The target was a glutaredoxin family protein from Chloroflexota, one of a group of small proteins known for thiol-disulfide chemistry. The binding site lay mostly on its loops, where aromatic and aliphatic side chains sat alongside charged ones.

Target sequence: MAQDHLVSGEASLTAMQVFVYSKPDCHLCDELKAELAVLQAEVDFTWVERNILEDPALYERFRYLIPVLEIPNGPLLYPPHDRGQLREALLAAQESGNTR

Starting minibinder, 94 residues: SLLEELRALARAAGSGIEILRAGVELLEAMYRRNEGLSDEEVEEAIDAMMELLRAFPPDPEADDPEEAMSPEERALRIRAVQVADLFRARRRRQ

Co-folded model of the target and the binder:
Amino acid sequence: MAQDHLVSGEASLTAMQVFVYSKPDCHLCDELKAELAVLQAEVDFTWVERNILEDPALYERFRYLIPVLEIPNGPLLYPPHDRGQLREALLAAQESGNTR
Amino acid sequence: SLLEELRALARAAGSGIEILRAGVELLEAMYRRNEGLSDEEVEEAIDAMMELLRAFPPDPEADDPEEAMSPEERALRIRAVQVADLFRARRRRQ
Repeated sequence: MAQDHLVSGEASLTAMQVFVYSKPDCHLCDELKAELAVLQAEVDFTWVERNILEDPALYERFRYLIPVLEIPNGPLLYPPHDRGQLREALLAAQESGNTR
Repeated sequence: SLLEELRALARAAGSGIEILRAGVELLEAMYRRNEGLSDEEVEEAIDAMMELLRAFPPDPEADDPEEAMSPEERALRIRAVQVADLFRARRRRQ
């Protein structure tokens, strides 16, 4: 079979982008990001981190809820986070996007 | 109506976790019934829930959520915002 050139460009152009709401010195936030990095081997997505300390509206909304994961077209995910829940949510969102 | 009950709880002077629990359960029931709430009624329900959350402020001296409130209070707060998010998502589809 062809080695690798068929896949690289197509996957990166369609990768789902999610958002992580966090702050510095937050060990639960670090744990969520570590889980997302592992899940990137299974699900094609990227994430952008939003530091809530840099935005008063985000701070007011999320300071007692972090780490929060926002997946497009889905509800926000709040603690506790586990890998199974995260995987299912990411796959569900990806499948909805693919059927569009 | 469930909306009137939620508004009444939001105005009640704060006592304990039981008022917070009752409010969260009402908001969840409103969502599950998928009643024909107008956009305005949905916003009023969300606003009333946010008012209720403010009536039970976390410890302002705490930096971390686990220090600011009990695990039960935190779980109830998370449930409330989850249902509010679900209402907002449902409206975006409309």

At the start, a long binder loop gathered around the target's Y64 and reached K23, while the binder's fourth helix lay against the target's L65, Y78 and P79. Each trial made swaps in the best design so far, called the template. All structures and outcomes here were predicted by computation, and none was tested in the lab.

## Trial 1: E51R/F56L

Neither E51, in the binder's third helix, nor F56, in the following loop, had a steady contact with the target. The variant scored far below the template. It had no reliable binding pose, which the contacts did not explain.

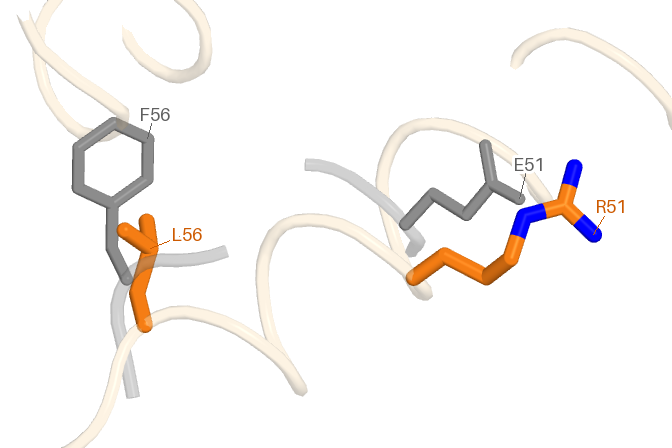
E51R/F56L overlaid on the template's pose, with old side chains gray and new ones orange; target residues, blue in close-ups, were too distant to draw. Throughout, dashed lines are the polar contacts of just the one model drawn; the text follows the consensus of the predictions, so the two can differ.

## Trial 2: R74M/Q82L

In the binder's fourth helix, R74 hydrogen-bonded to the backbone of target Y64 and I66, and Q82 rested against target Y78. Predicted binding became much weaker. The binder could not be placed with confidence, and disturbing either contact could have been responsible.

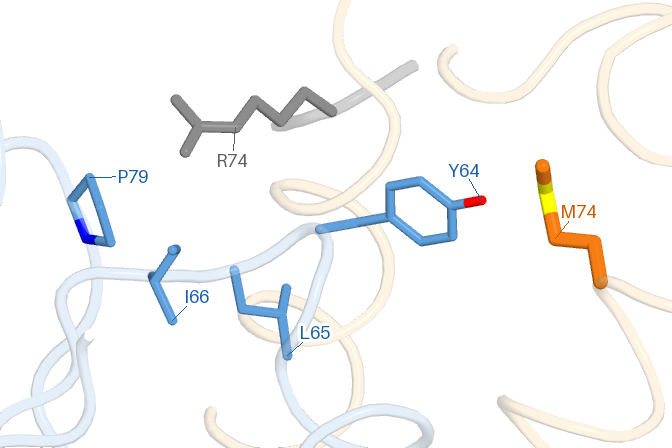
R74M overlaid on the template's pose, near target Y64, L65, I66 and P79.

## Trial 3: I78M/Q82L

The binder's I78 sat against target Y78 and P79, and Q82 shared the same tyrosine. This pair scored far below the template. No convincing complex emerged, perhaps because flexible methionine fitted less well than branched isoleucine, or because leucine was a poor substitute for polar glutamine.

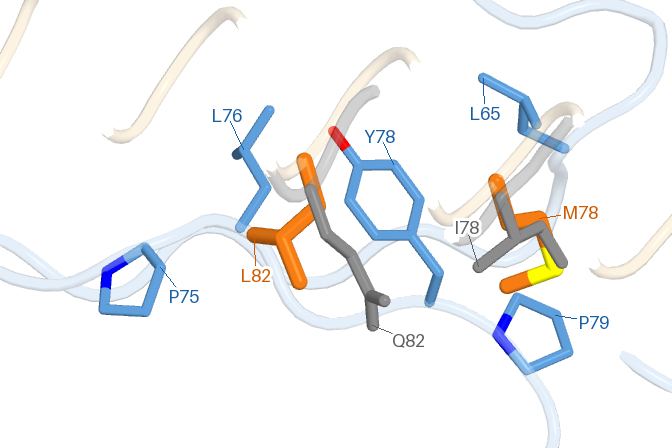
I78M/Q82L overlaid on the template's pose, beside target L65, Y78 and P79.

## Trial 4: I78M/L86V

The swap at binder I78, next to target Y78 and P79, now came with one at L86, which had no consistent target contact. Predicted binding was far weaker, and the pose was uncertain. The two losses cast suspicion on I78M, although neither isolated it.

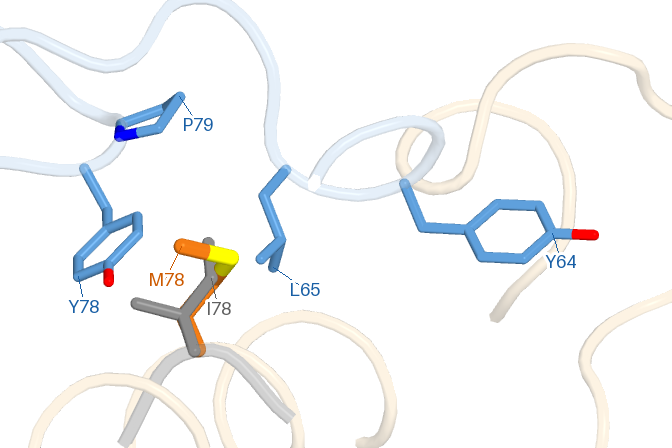
I78M overlaid on the template's pose, with target Y64, L65, Y78 and P79.

## Trial 5: E66Y/L86I

E66 in the binder loop only grazed target L28, and L86 in the fourth helix had no steady partner. The design fell far below the template and lacked a dependable pose. A tyrosine ring may have been too bulky for the loop position, though the helix swap could also have contributed.

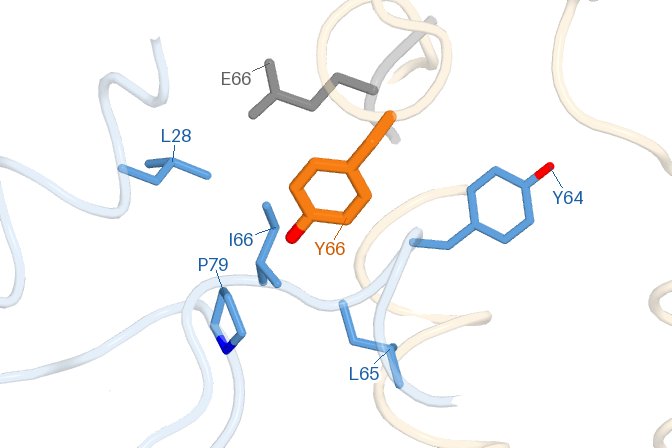
E66Y with target L28, Y64, L65, I66 and P79.

## Trial 6: N34D/R74F

The binder's N34 lay in a loop with no regular target contact, while R74 bonded to the backbone of target Y64 and I66. The variant scored above the template and replaced it.

F74 gave up those hydrogen bonds and settled against target P79, while D34 remained uninvolved. Elsewhere, binder P60 gained a backbone hydrogen bond to target R63, binder P65 reached target I66, and binder D85 pressed against target Y78. Aromatic rings pair well with proline, so R74F was the likelier contributor, though it was not tested alone.

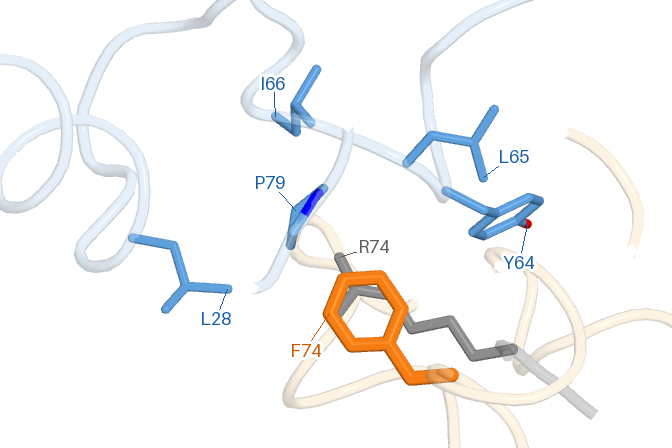
R74F among target L28, Y64, L65, I66 and P79.

## Trial 7: L52I/V83T

L52 and V83, in the binder's third and fourth helices, made no lasting contact with the target. Predicted binding weakened sharply, leaving no trustworthy pose. The contacts offered no explanation, but a change in the binder's own helix packing was possible.

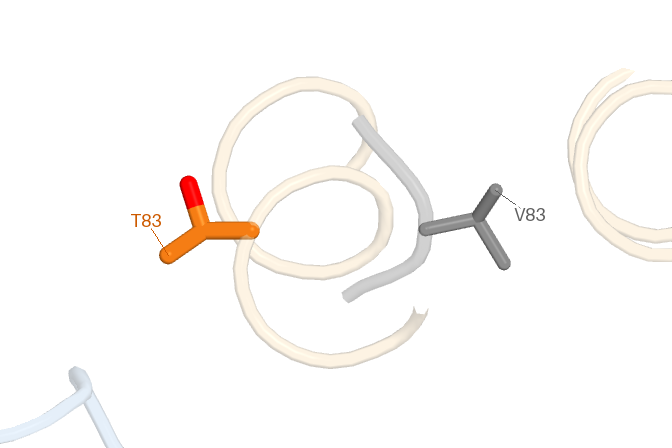
V83T overlaid on the template's pose, with no target residue close enough to draw.

## Trial 8: E61D/V81A

Binder loop residue E61 brushed target R63, and V81 in the fourth helix lay against target L65 and Y78. The result was about level with the template, which was kept.

A81 held both contacts, suggesting that a methyl group was enough there. D61 had no steady partner, and the loop lost its backbone bonds from P60 and A62 to target R63, along with the salt bridge from D64 to target K23.

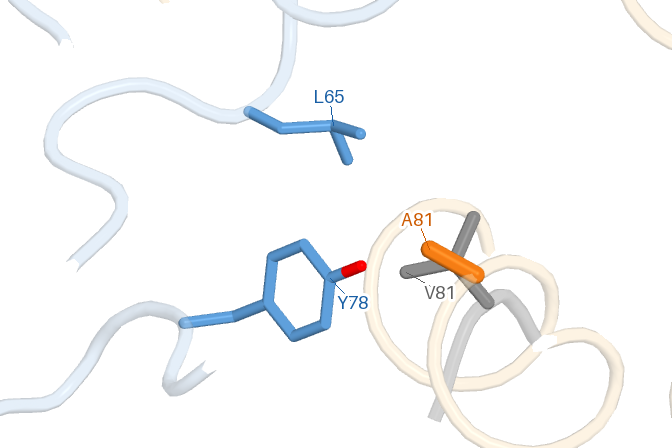
V81A beside target L65 and Y78.

## Trial 9: R7A/P60E

R7 in the binder's first helix had no stable target contact, while P60 made a backbone hydrogen bond to target R63. Predicted binding was essentially unchanged, and neither swap was adopted. A7 stayed out of the interface and E60 kept the bond, plausibly because a backbone contact depends little on the side chain.

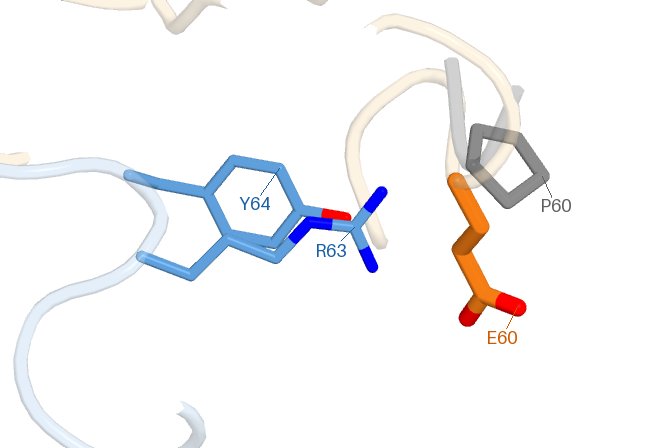
P60E with target R63 and Y64.

## Trial 10: D64I/V81I

The binder's D64 formed a salt bridge with target K23, and V81 touched target L65 and Y78. With isoleucine at both positions, the design scored far below the template and had no reliable pose. Removing the loop's charge, crowding position 81, or both could have caused this.

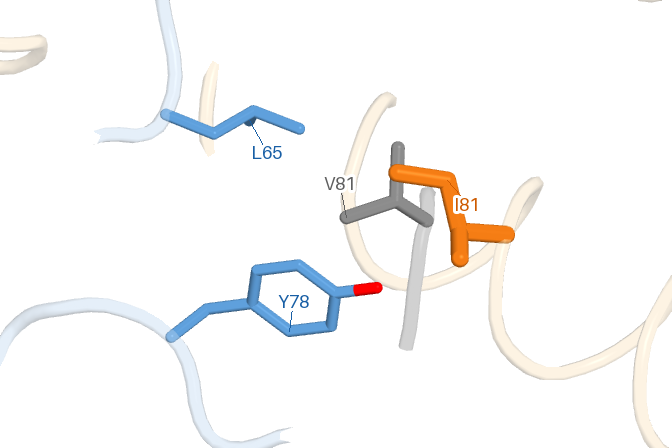
V81I next to target L65 and Y78.

## Trial 11: D63K/V81M

Binder D63 made only glancing contact with target K23, while V81 met target L65 and Y78. Much weaker predicted binding followed, with no clear placement. The new lysine may have repelled K23, and methionine may have been too long for valine's space.

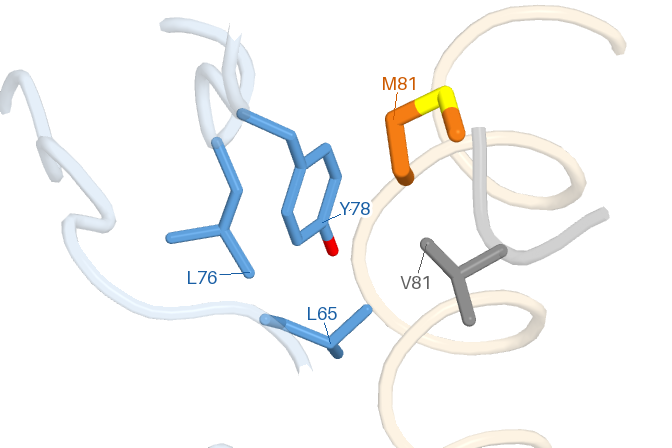
V81M overlaid on the template's pose, near target L65, L76 and Y78.

## Trial 12: P65V/I78L

The binder's P65 nestled against target Y64 and I66, and I78 now touched target L65 and Y78. The variant scored far below the template, and its pose was unresolved. Losing proline could have loosened the loop, while leucine's different branching could have spoiled the helix's fit.

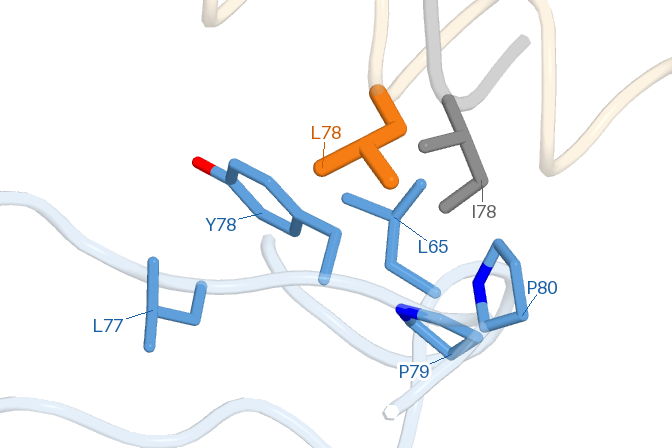
I78L overlaid on the template's pose, beside target L65, Y78 and P79.

## Trial 13: A29E/V81A

A29 in the binder's second helix had no steady target partner, and V81 rested on target L65 and Y78. Predicted binding was stronger, and both swaps entered the template.

A81 kept both contacts, while E29 gained none. In the binder loop, D63 took over the salt bridge to target K23 from D64, which now touched target C26 and hydrogen-bonded to the backbone of H27. Alanine may have let the binder settle more comfortably. However, V81A had brought no gain alongside E61D, so either that swap had masked a benefit or A29E helped indirectly.

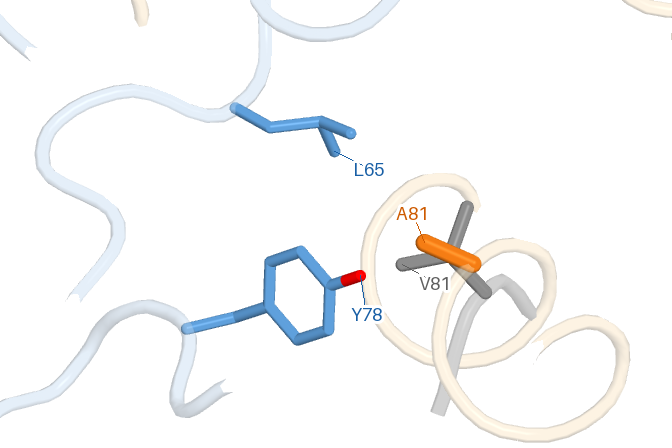
V81A against target L65 and Y78.

## Trial 14: G16S/E61D

In this template, neither of the binder loop residues G16 and E61 consistently touched the target. The variant scored below the template. Neither new residue made steady contact, and binder A68 lost its hold on target Y64. An unfavorable loop shift from E61D would also have fitted trial 8, though G16S could not be excluded.

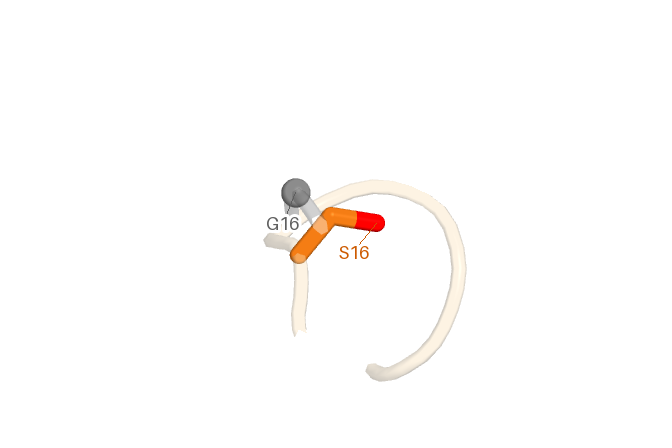
G16S with the old binder overlaid on the new pose and no target residue near enough to draw.

## Trial 15: A68V/F74W

Binder A68 touched target Y64, while F74 lay against target L28 and P79. Enlarging both side chains gave weaker predicted binding.

W74 retained both partners and added a hydrogen bond to the backbone of target Y64, but V68 lost contact. The binder's D63 and D64 also lost their links to target K23, C26 and H27. Extra bulk at either position may have displaced the loop, costing more than the new bond returned.

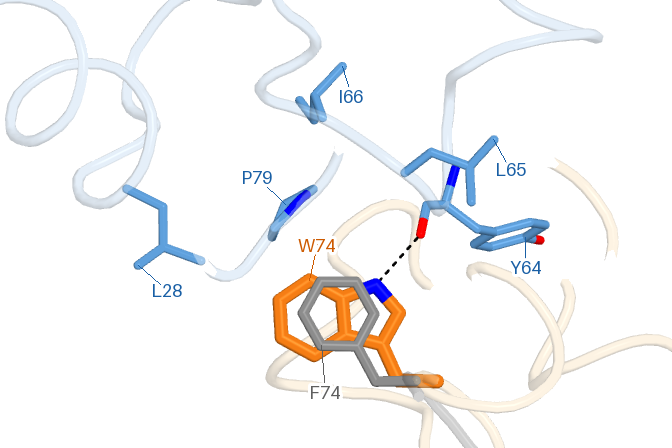
F74W among target L28, Y64, L65, I66 and P79.

## Trial 16: D85Q/R88Y

The binder's D85 leaned on target Y78, hydrogen-bonded to it and formed a salt bridge with target R61. Binder R88 placed a like charge near that same arginine. The design scored far below the template and had no credible pose. Any relief from repulsion was probably outweighed by losing the aspartate or adding a bulky ring.

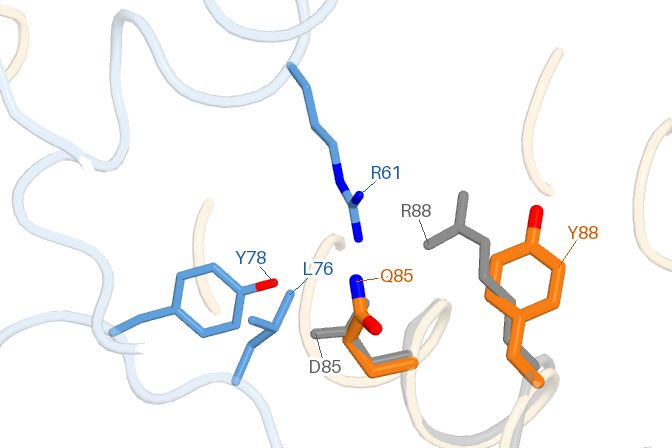
D85Q/R88Y overlaid on the template's pose, with target R61, L76 and Y78.

## Trial 17: P58Q/P65W

Both binder prolines touched target Y64, and P65 also met target I66. Predicted binding was far weaker, without a well-defined complex. Proline both stiffens a loop and offers a compact surface to an aromatic ring, so these swaps may have sacrificed shape and packing together.

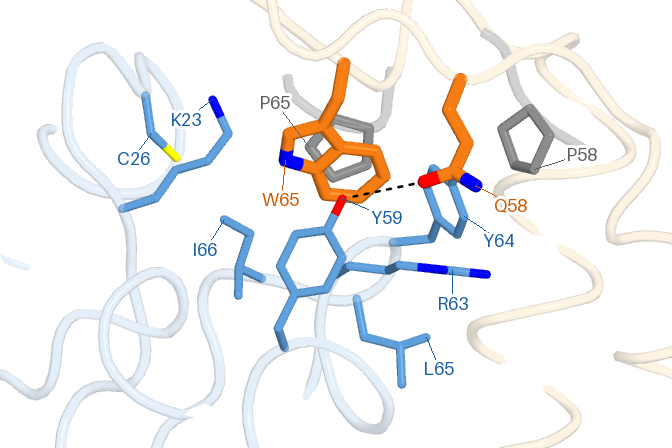
P58Q/P65W with target K23, C26, R63, Y64 and I66.

## Trial 18: F56H/V83T

Neither F56 in the binder loop nor V83 in the fourth helix had a steady target contact. This variant scored above the template and succeeded it.

H56 and T83 also stayed out of the interface. Target R61 lost both its salt bridge with binder D85 and its unfavorable closeness to binder R88, so the contacts did not clearly explain the gain. Since V83T was tolerated here, the loss in trial 7 may have reflected L52I or the earlier template.

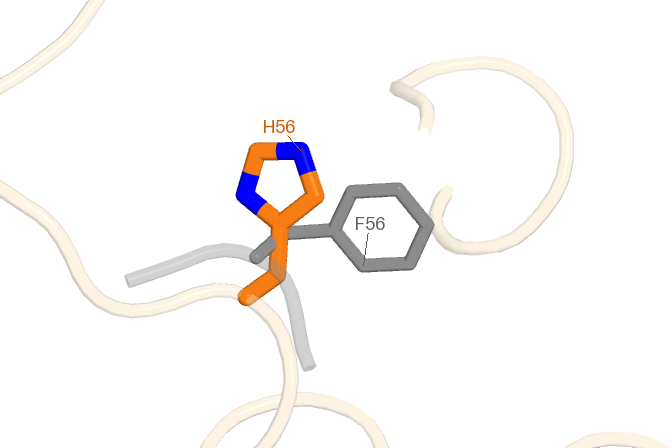
F56H, with no target residue close enough to draw.

## What this target wants

The best design came from trial 18 and carried A29E/N34D/F56H/R74F/V81A/V83T. It scored far above the start, and its interface was predicted with confidence.

Final sequence: SLLEELRALARAAGSGIEILRAGVELLEEMYRRDEGLSDEEVEEAIDAMMELLRAHPPDPEADDPEEAMSPEEFALRIRAAQTADLFRARRRRQ

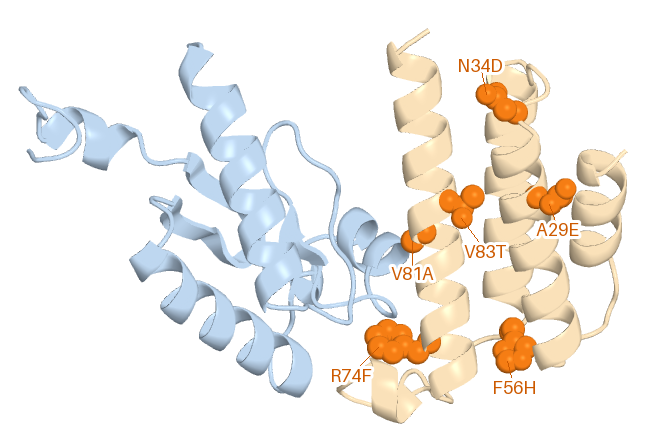
The final complex, with the target pale blue, the binder pale orange and side chains that differ from the start shown as orange spheres.

The predictions favored a binder loop that surrounded target Y64 with nonpolar side chains: P58, P65, A68 and M69. The binder's P60 and A62 made backbone hydrogen bonds to target R63. Acidic residues completed the loop, with D63 pairing with target K23 despite the nearby negative charge of target D25, D64 meeting target C26 and H27, and E66 touching target L28.

Along the binder's fourth helix, they favored phenylalanine at 74 against target L28 and P79, with isoleucine at 78 and a small residue at 81 against target L65 and Y78. The binder's polar Q82 and D85 also lay against that tyrosine, and D85 hydrogen-bonded to it.

Because swaps came in pairs, the lessons for single positions remained tentative. The predictions disfavored designs that replaced the binder's prolines at 58 and 65, removed the negative charge at 63, 64 or 85, altered I78 or Q82, or added bulk to A68, F74 or position 81.